Recognition of a STAS/SEC14 domain by a nanobody

A methionine projects from a helix of the target, a STAS/SEC14 domain-containing protein from Nonlabens, and meets both the framework and the CDR3 loop of a nanobody. Around it lie other nonpolar side chains, bordered by lysines. All structures and binding effects described here are predicted by computation, and none is an experimental result.

Target sequence, possibly one domain of the protein: MIKLIAVENPEILAFKVIQELEKDDVDWLIERIAKREKRQDESVLLYVEFEDFGELTITRIWDHFKMLLNHIMELLATVKKIAVVTSNISLREKLSMEFKIVPKIAFNSFDLHEKDVAADWLVKEK

Starting nanobody: QVQLVESGGGLVQAGGSLRLSCAASGRTSSIDIMAWFRQAPGKEREFVAAVNREGDTLYADSVKGRFTISRDNAKNTVFLQMNSLKPEDTAVYYCAALIITERGRRYRATNYWGQGTQVTVSS

Predicted structure:
């Protein structure tokens, strides 16, 4: 399950991943990002926060999250920066490796205690 | 403006190997990413592998350790070395090229697709 969340800065499109991430959640996420990019006529600043999960739950989430690779073309057209907020070091490492392919998208990851730092980083020019 | 031609598909026994090639022509100096996708009968097209100009790679988990993508920037050619092939790897394999440009406050991605090459893995 994934849901929209509110953050103070209106420039940021923010999501929270809860429990499991399924194919319908991935499709919905892609649609929401595309809708936001079209509405604002600007590439999206994306914030994704993960609930603090057990290791087995993270493995299931990661397996479904990789379905975003089937949408890599749409992501590249719509997203400028991505901040991921999670306490899971393995997830941060996996995501960092995957985003190396696209240096034009700025990617960074943050601990659950660094939510404000993540939001500040997203709105920085560089 | 960019044309992609795949080759190297065919019929192979399970456990065997194939090497796919994709040659790009046209305005190839602007290609940011070259990639392989595949589509099995009755299934959606799925990502297989990608490589950027710097040689960074990305693989679907289903092919990690078995498939290797590489790129010859001088020849504007991408390769997919497929080892330890399984019947579930049977699909039409498509080459893709991606050009990313900035226009104002937007990134624009333009993608080009090849015609596809059939890979069939028999048990």
């Amino acid at each position: 399950m994934i849901k929209l969340i509110a953050v103070e800065n209106p420039e940021i499109l923010a999501f929270k991943v809860i429990q499991e991430l399924e194919k319908d959640d991935v499709d919905w996420l892609i649609e929401r990002i595309a809708k936001r990019e079209k509405r604002q006529d600007e590439s999206v600043l994306l914030y994704v926060e993960f609930e603090d999960f057990g290791e087995l739950t993270i493995t299931r989430i990661w397996d479904h999250f990789k379905m975003l690779l089937n949408h890599i073309m749409e992501l590249l057209a719509t997203v400028k920066k991505i901040a991921v907020v999670t306490s899971n070091i393995s997830l941060r490492e996996k995501l960092s490796m995957e985003f190396k392919i696209v240096p034009k998208i700025a990617f960074n990851s943050f601990d659950l205690h660094e939510k404000d730092v993540a939001a500040d980083w997203l709105v920085k020019e560089k | 403006q960019v044309q992609l031609v795949e080759s190297g598909g065919g019929l192979v026994q399970a456990g065997g190997s194939l090497r796919l090639s994709c040659a790009a022509s046209g305005r190839t100096s602007s290609i940011d990413i070259m990639a392989w996708f595949r589509q099995a009968p009755g299934k959606e097209r799925e990502f297989v592998a990608a490589v950027n100009r710097e040689g960074d790679t990305l693989y679907a988990d289903s092919v990690k350790g078995r498939f290797t993508i590489s790129r010859d920037n001088a020849k504007n050619t991408v390769f997919l070395q497929m080892n330890s092939l399984k019947p579930e790897d049977t699909a039409v394999y498509y080459c893709a090229a991606l050009i990313i440009t900035e226009r104002g406050r937007r990134y624009r991605a333009t993608n080009y697709w090849g015609q596809g090459t059939q890979v069939t893995v028999s048990s």

Numbering is sequential along each chain and follows no antibody scheme. The methionine is target M73, flanked by L69, L76 and A77, with I101 and K104 on an adjoining stretch. Every substitution is in the nanobody, and each step is compared with the reference, the best design up to that point.

Step 1. E54D and D56Y, both in CDR2, are together predicted to strengthen binding. Position 54 makes no lasting contact with either acid. D56 only grazes target K100 and I101, whereas Y56 lies against K100, and framework F37 gains contact with target N70. An aromatic ring plausibly suits the long hydrocarbon stem of a lysine, although this step cannot separate the substitutions. The pair enters the reference.

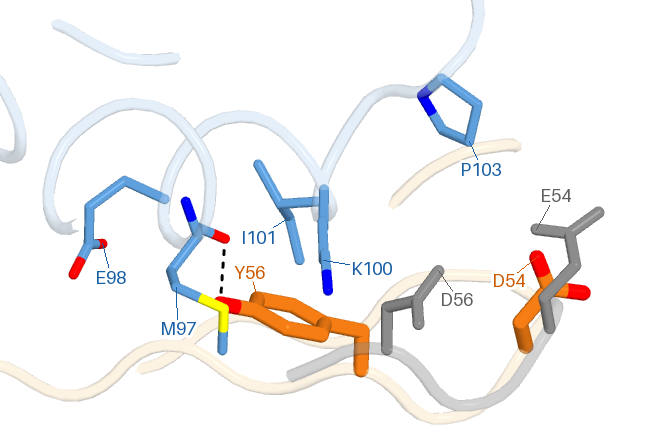
D56Y and E54D near target K100 and I101, with old side chains in gray, new ones in orange and target residues in blue. Here and below, any dashes link polar atoms that lie close in one sampled model; a bond that most other predictions lack is treated as absent in the text.

Step 2. A109V in CDR3 is predicted to weaken binding. The alanine rests on target A77, and valine reaches L76 as well. CDR3 gains polar contacts, but the framework loses those with target N70 and the salt bridge from its E44 to target K23. The branched side chain may shift the nanobody on the helix, and the reference keeps alanine.

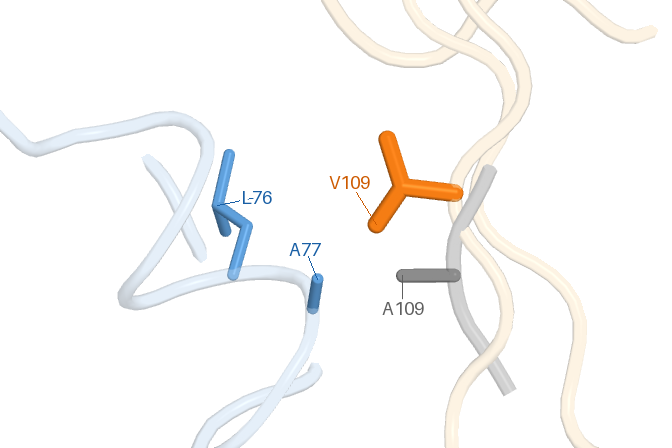
A109V beside target L76 and A77.

Step 3. Combining A96L and N111A in CDR3 gives weaker predicted binding. A96 brushes target M73, yet the larger leucine finds no steady partner. A111 still touches M73 but cannot make the asparagine's hydrogen bond to its backbone, and the contacts with target N70, K23 and A77 recede. Either substitution could be responsible, and neither is kept.

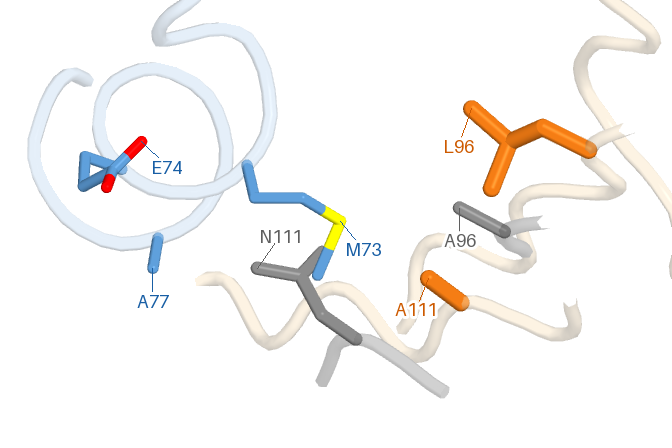
N111A and A96L with target M73, E74 and A77.

Step 4. E102T, also in CDR3, is expected to weaken binding. The glutamate makes only glancing contact with target K104, and threonine has no stable contact. A negative charge may be useful near the target's lysines even without a fixed salt bridge, so its removal could explain the result. E102 stays.

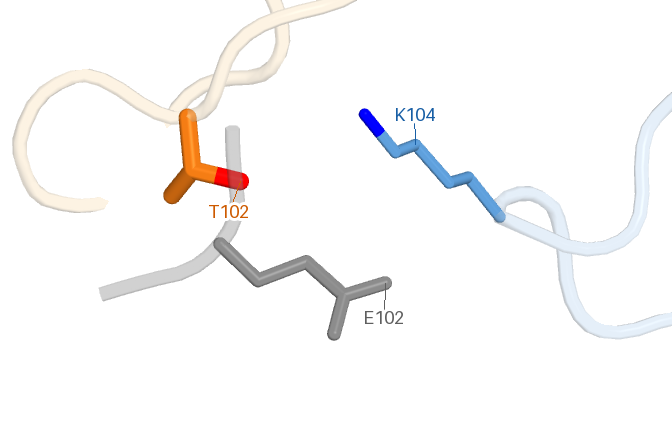
E102T near target K104.

Step 5. With R106Y in CDR3, predicted binding weakens. In the reference, the arginine only skims target D41 and E42, while tyrosine lies against E42 and forms a hydrogen bond to it. These contacts do not explain the decline, though losing a positive charge beside acidic residues might. Arginine is retained.

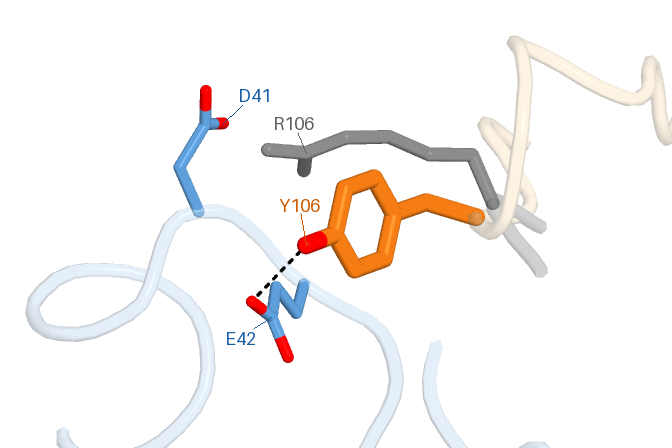
R106Y beside target D41 and E42.

Step 6. Y56N is predicted to weaken binding. The tyrosine's contact with target K100 gives way to a faint touch on K100 and I101, much like that of the original aspartate. Because this substitution stands alone, it supports a contribution from the tyrosine, which remains in place.

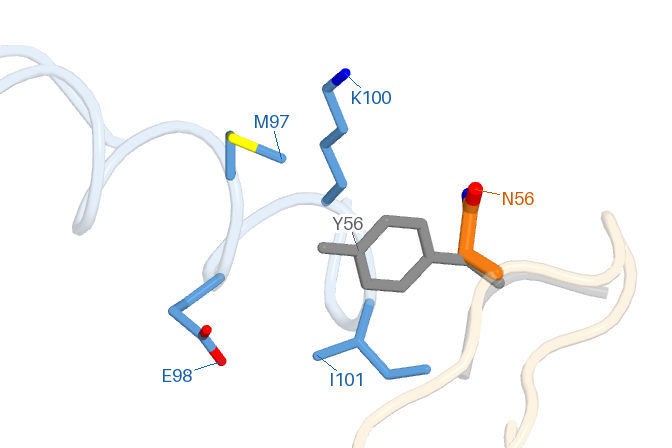
Y56N with target M97, E98, K100 and I101.

Step 7. The CDR2 pair N52T and Y56L also weakens binding in the prediction. In the reference, N52 touches target I101 and donates a hydrogen bond to its backbone, while Y56 covers K100. The variant cannot be placed reliably on the target, so its contacts are unknown. Disturbing neighboring supports together may be the cause, and both substitutions are dropped.

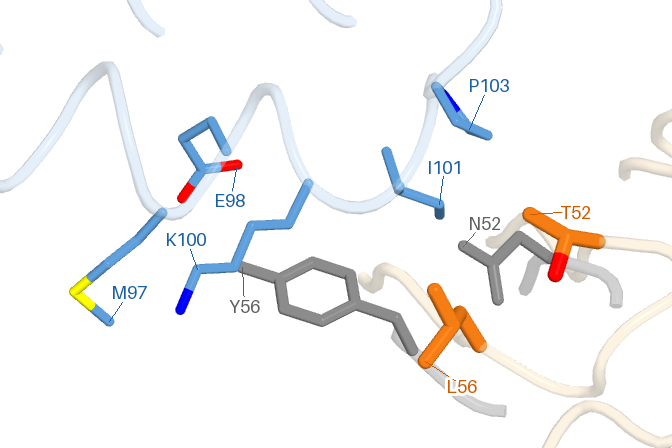
N52T and Y56L near target K100, I101 and P103.

Step 8. Weaker binding is predicted for A50G in CDR2 together with R105L in CDR3. Alanine and glycine alike make marginal contact with target I101. R105 lightly touches target K80 and E125, whereas leucine settles against E42, and F37 loses target N70. Lost charge or the added flexibility of glycine could be at fault, and the reference is unchanged.

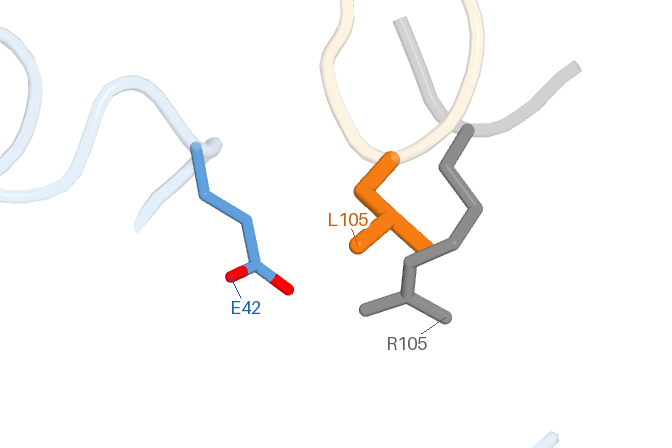
R105L near target E42, with the old binder laid onto the new pose.

Step 9. N111M on its own is predicted to weaken binding. Methionine preserves contact with target M73 but gives up the hydrogen bond to its backbone, and the framework contacts with target N70 and K23 lapse as in step 3. Both replacements at 111 lack the amide, which suggests that it helps position the nanobody. N111 is kept.

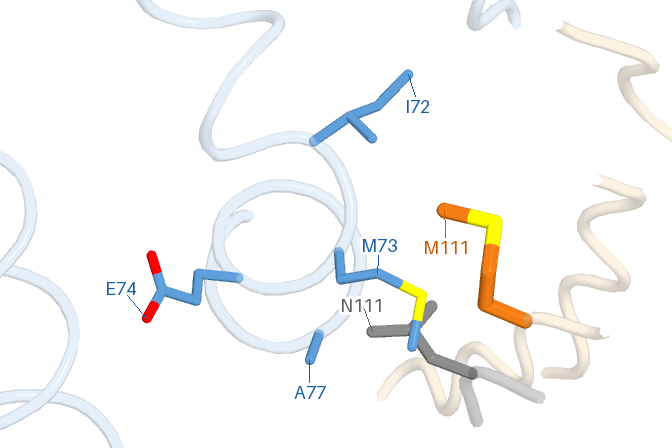
N111M with target I72, M73, E74 and A77.

Step 10. D32M in CDR1, paired with Y56F, lowers the predicted strength of binding. M32 still lies against target K104 but cannot form the aspartate's salt bridge. F56 contacts target K100 and I101, though it lacks the tyrosine hydroxyl. The missing salt bridge is a plausible cause, but the effects are not separated, and neither substitution is adopted.

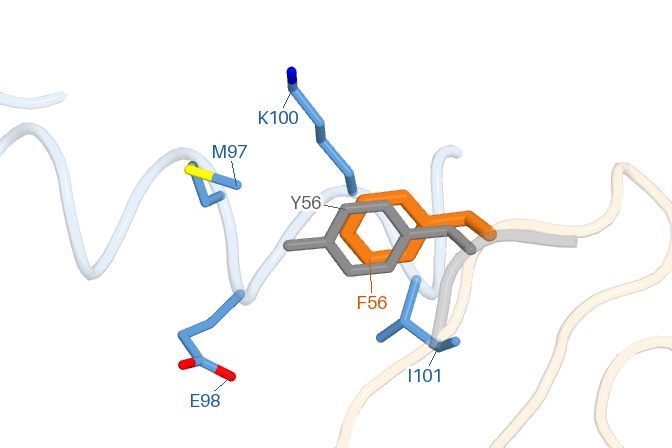
Y56F with target M97, E98, K100 and I101.

Step 11. Y56G is expected to weaken binding. Without a side chain, position 56 leaves target K100 and scarcely reaches I101. As with asparagine, the likely cost is the surface that the ring covers, and tyrosine stays.

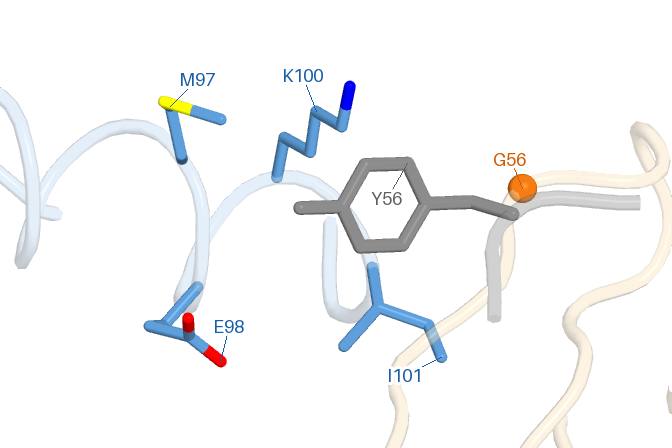
Y56G near target K100 and I101.

Step 12. I33L in CDR1 is predicted to strengthen binding. Isoleucine contacts target V102, whereas leucine turns to I101, and L98 in CDR3 gains contact with target A77. The side chains are isomers, so the benefit probably comes from shape, with the branch farther from the backbone fitting this nonpolar patch better. L33 joins the reference.

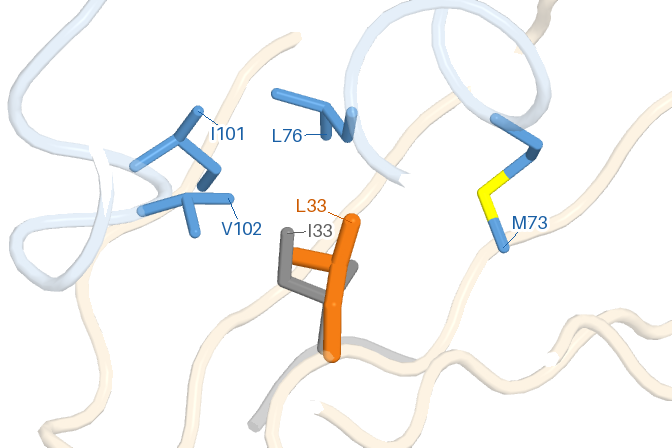
I33L among target M73, L76, I101 and V102.

Step 13. N52Y in CDR2 and Y107W in CDR3 together are predicted to weaken binding greatly. Y52 abandons the asparagine's hydrogen bond and contact with target I101, moving to P103 and K104. W107 stays beside target S43 and K80 but trades I105 for V79. Elsewhere, L33 leaves I101, and the hydrogen bonds from nanobody I100 to target K104 and from N111 to target M73 disappear. The added bulk seems to displace the interface, though neither ring can be blamed alone. Both are discarded.

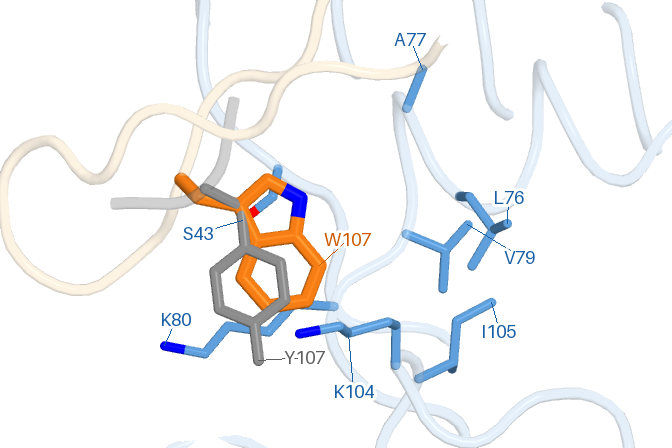
Y107W with target S43, V79, K80, K104 and I105.

Step 14. For L58Q in CDR2, the prediction is weaker binding. Leucine sits loosely among target L69, I72, E98 and I101. Glutamine touches I101 and forms hydrogen bonds to the side chain and backbone of E98, while nanobody L98 loses target A77. The new bonds may not repay the cost of stripping water from an amide in largely nonpolar surroundings. Leucine remains.

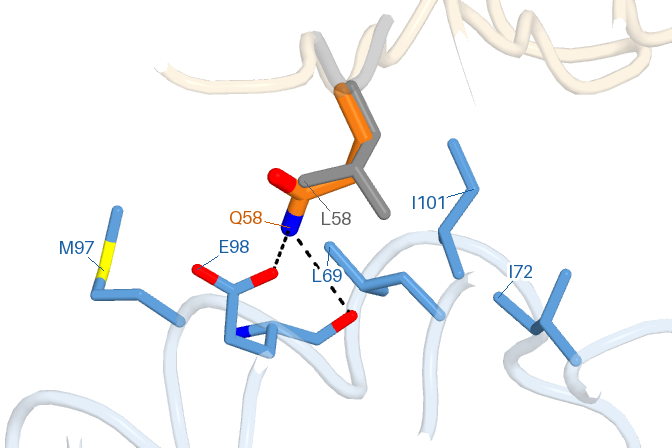
L58Q among target L69, I72, E98 and I101.

Step 15. S29E in CDR1 is predicted to weaken binding. Neither residue has a persistent target contact, yet nanobody A96 and L98 lose their respective contacts with target M73 and A77. No direct interaction accounts for this, and serine is kept.

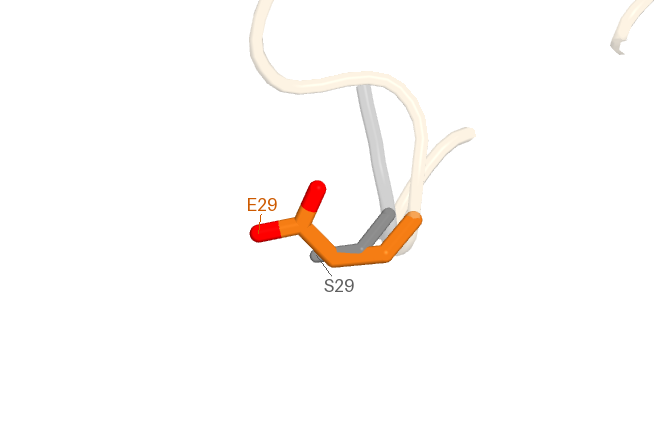
S29E, with no target residue close enough to be drawn.

Step 16. R53K in CDR2 is predicted to strengthen binding. Arginine has no steady contact, and lysine approaches the like-charged target K104, which would ordinarily be unfavorable. However, neighboring N52 gains a hydrogen bond to the backbone of target K100, so the benefit may come from a small adjustment of the loop. K53 enters the reference.

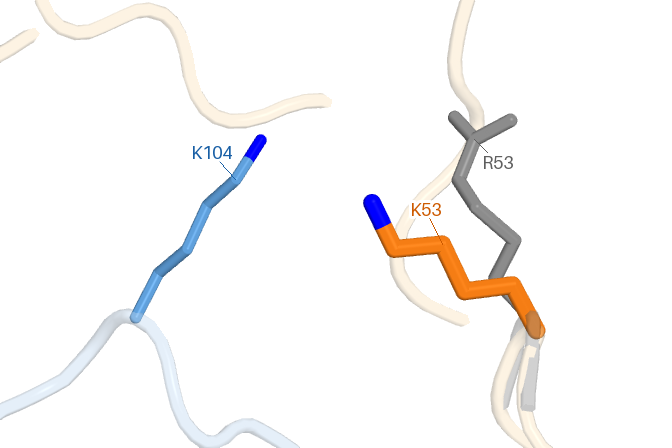
R53K near target K104.

The best design carries I33L, R53K, E54D and D56Y. It is predicted to bind far more strongly than the starting nanobody, and its interface is modelled with moderate confidence.

Final nanobody: QVQLVESGGGLVQAGGSLRLSCAASGRTSSIDLMAWFRQAPGKEREFVAAVNKDGYTLYADSVKGRFTISRDNAKNTVFLQMNSLKPEDTAVYYCAALIITERGRRYRATNYWGQGTQVTVSS

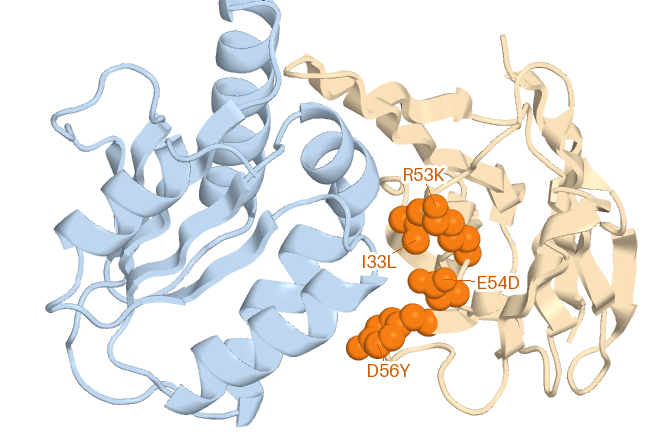
The final complex, with the target in pale blue, the nanobody in pale orange and side chains that differ from the start as orange spheres.

The predictions favor a closely fitted nonpolar center. Nanobody F37, A96 and W113 surround target M73, F47 meets L69 and I72, and L33 and L98 cover I101, V102, L76 and A77, although several of these positions are never varied. Leucine is preferred at 33 and 58, a small side chain at 109, and tyrosine at 56, where it covers target K100 and forms a hydrogen bond to the backbone of M97.

Around that center, the predictions favor asparagines that reach the target backbone, at 111 and probably at 52, and complementary charges at the rim. Nanobody D32, E44, D61 and E102 pair with target K104, K23, K66 and K126 respectively, and R105 pairs with E125. The changes to avoid are shrinking Y56, removing those amides or the charges at 102 and 106, and enlarging 52 and 107 together. An added local contact is no assurance of better predicted binding, particularly when contacts along the M73 helix are lost with it.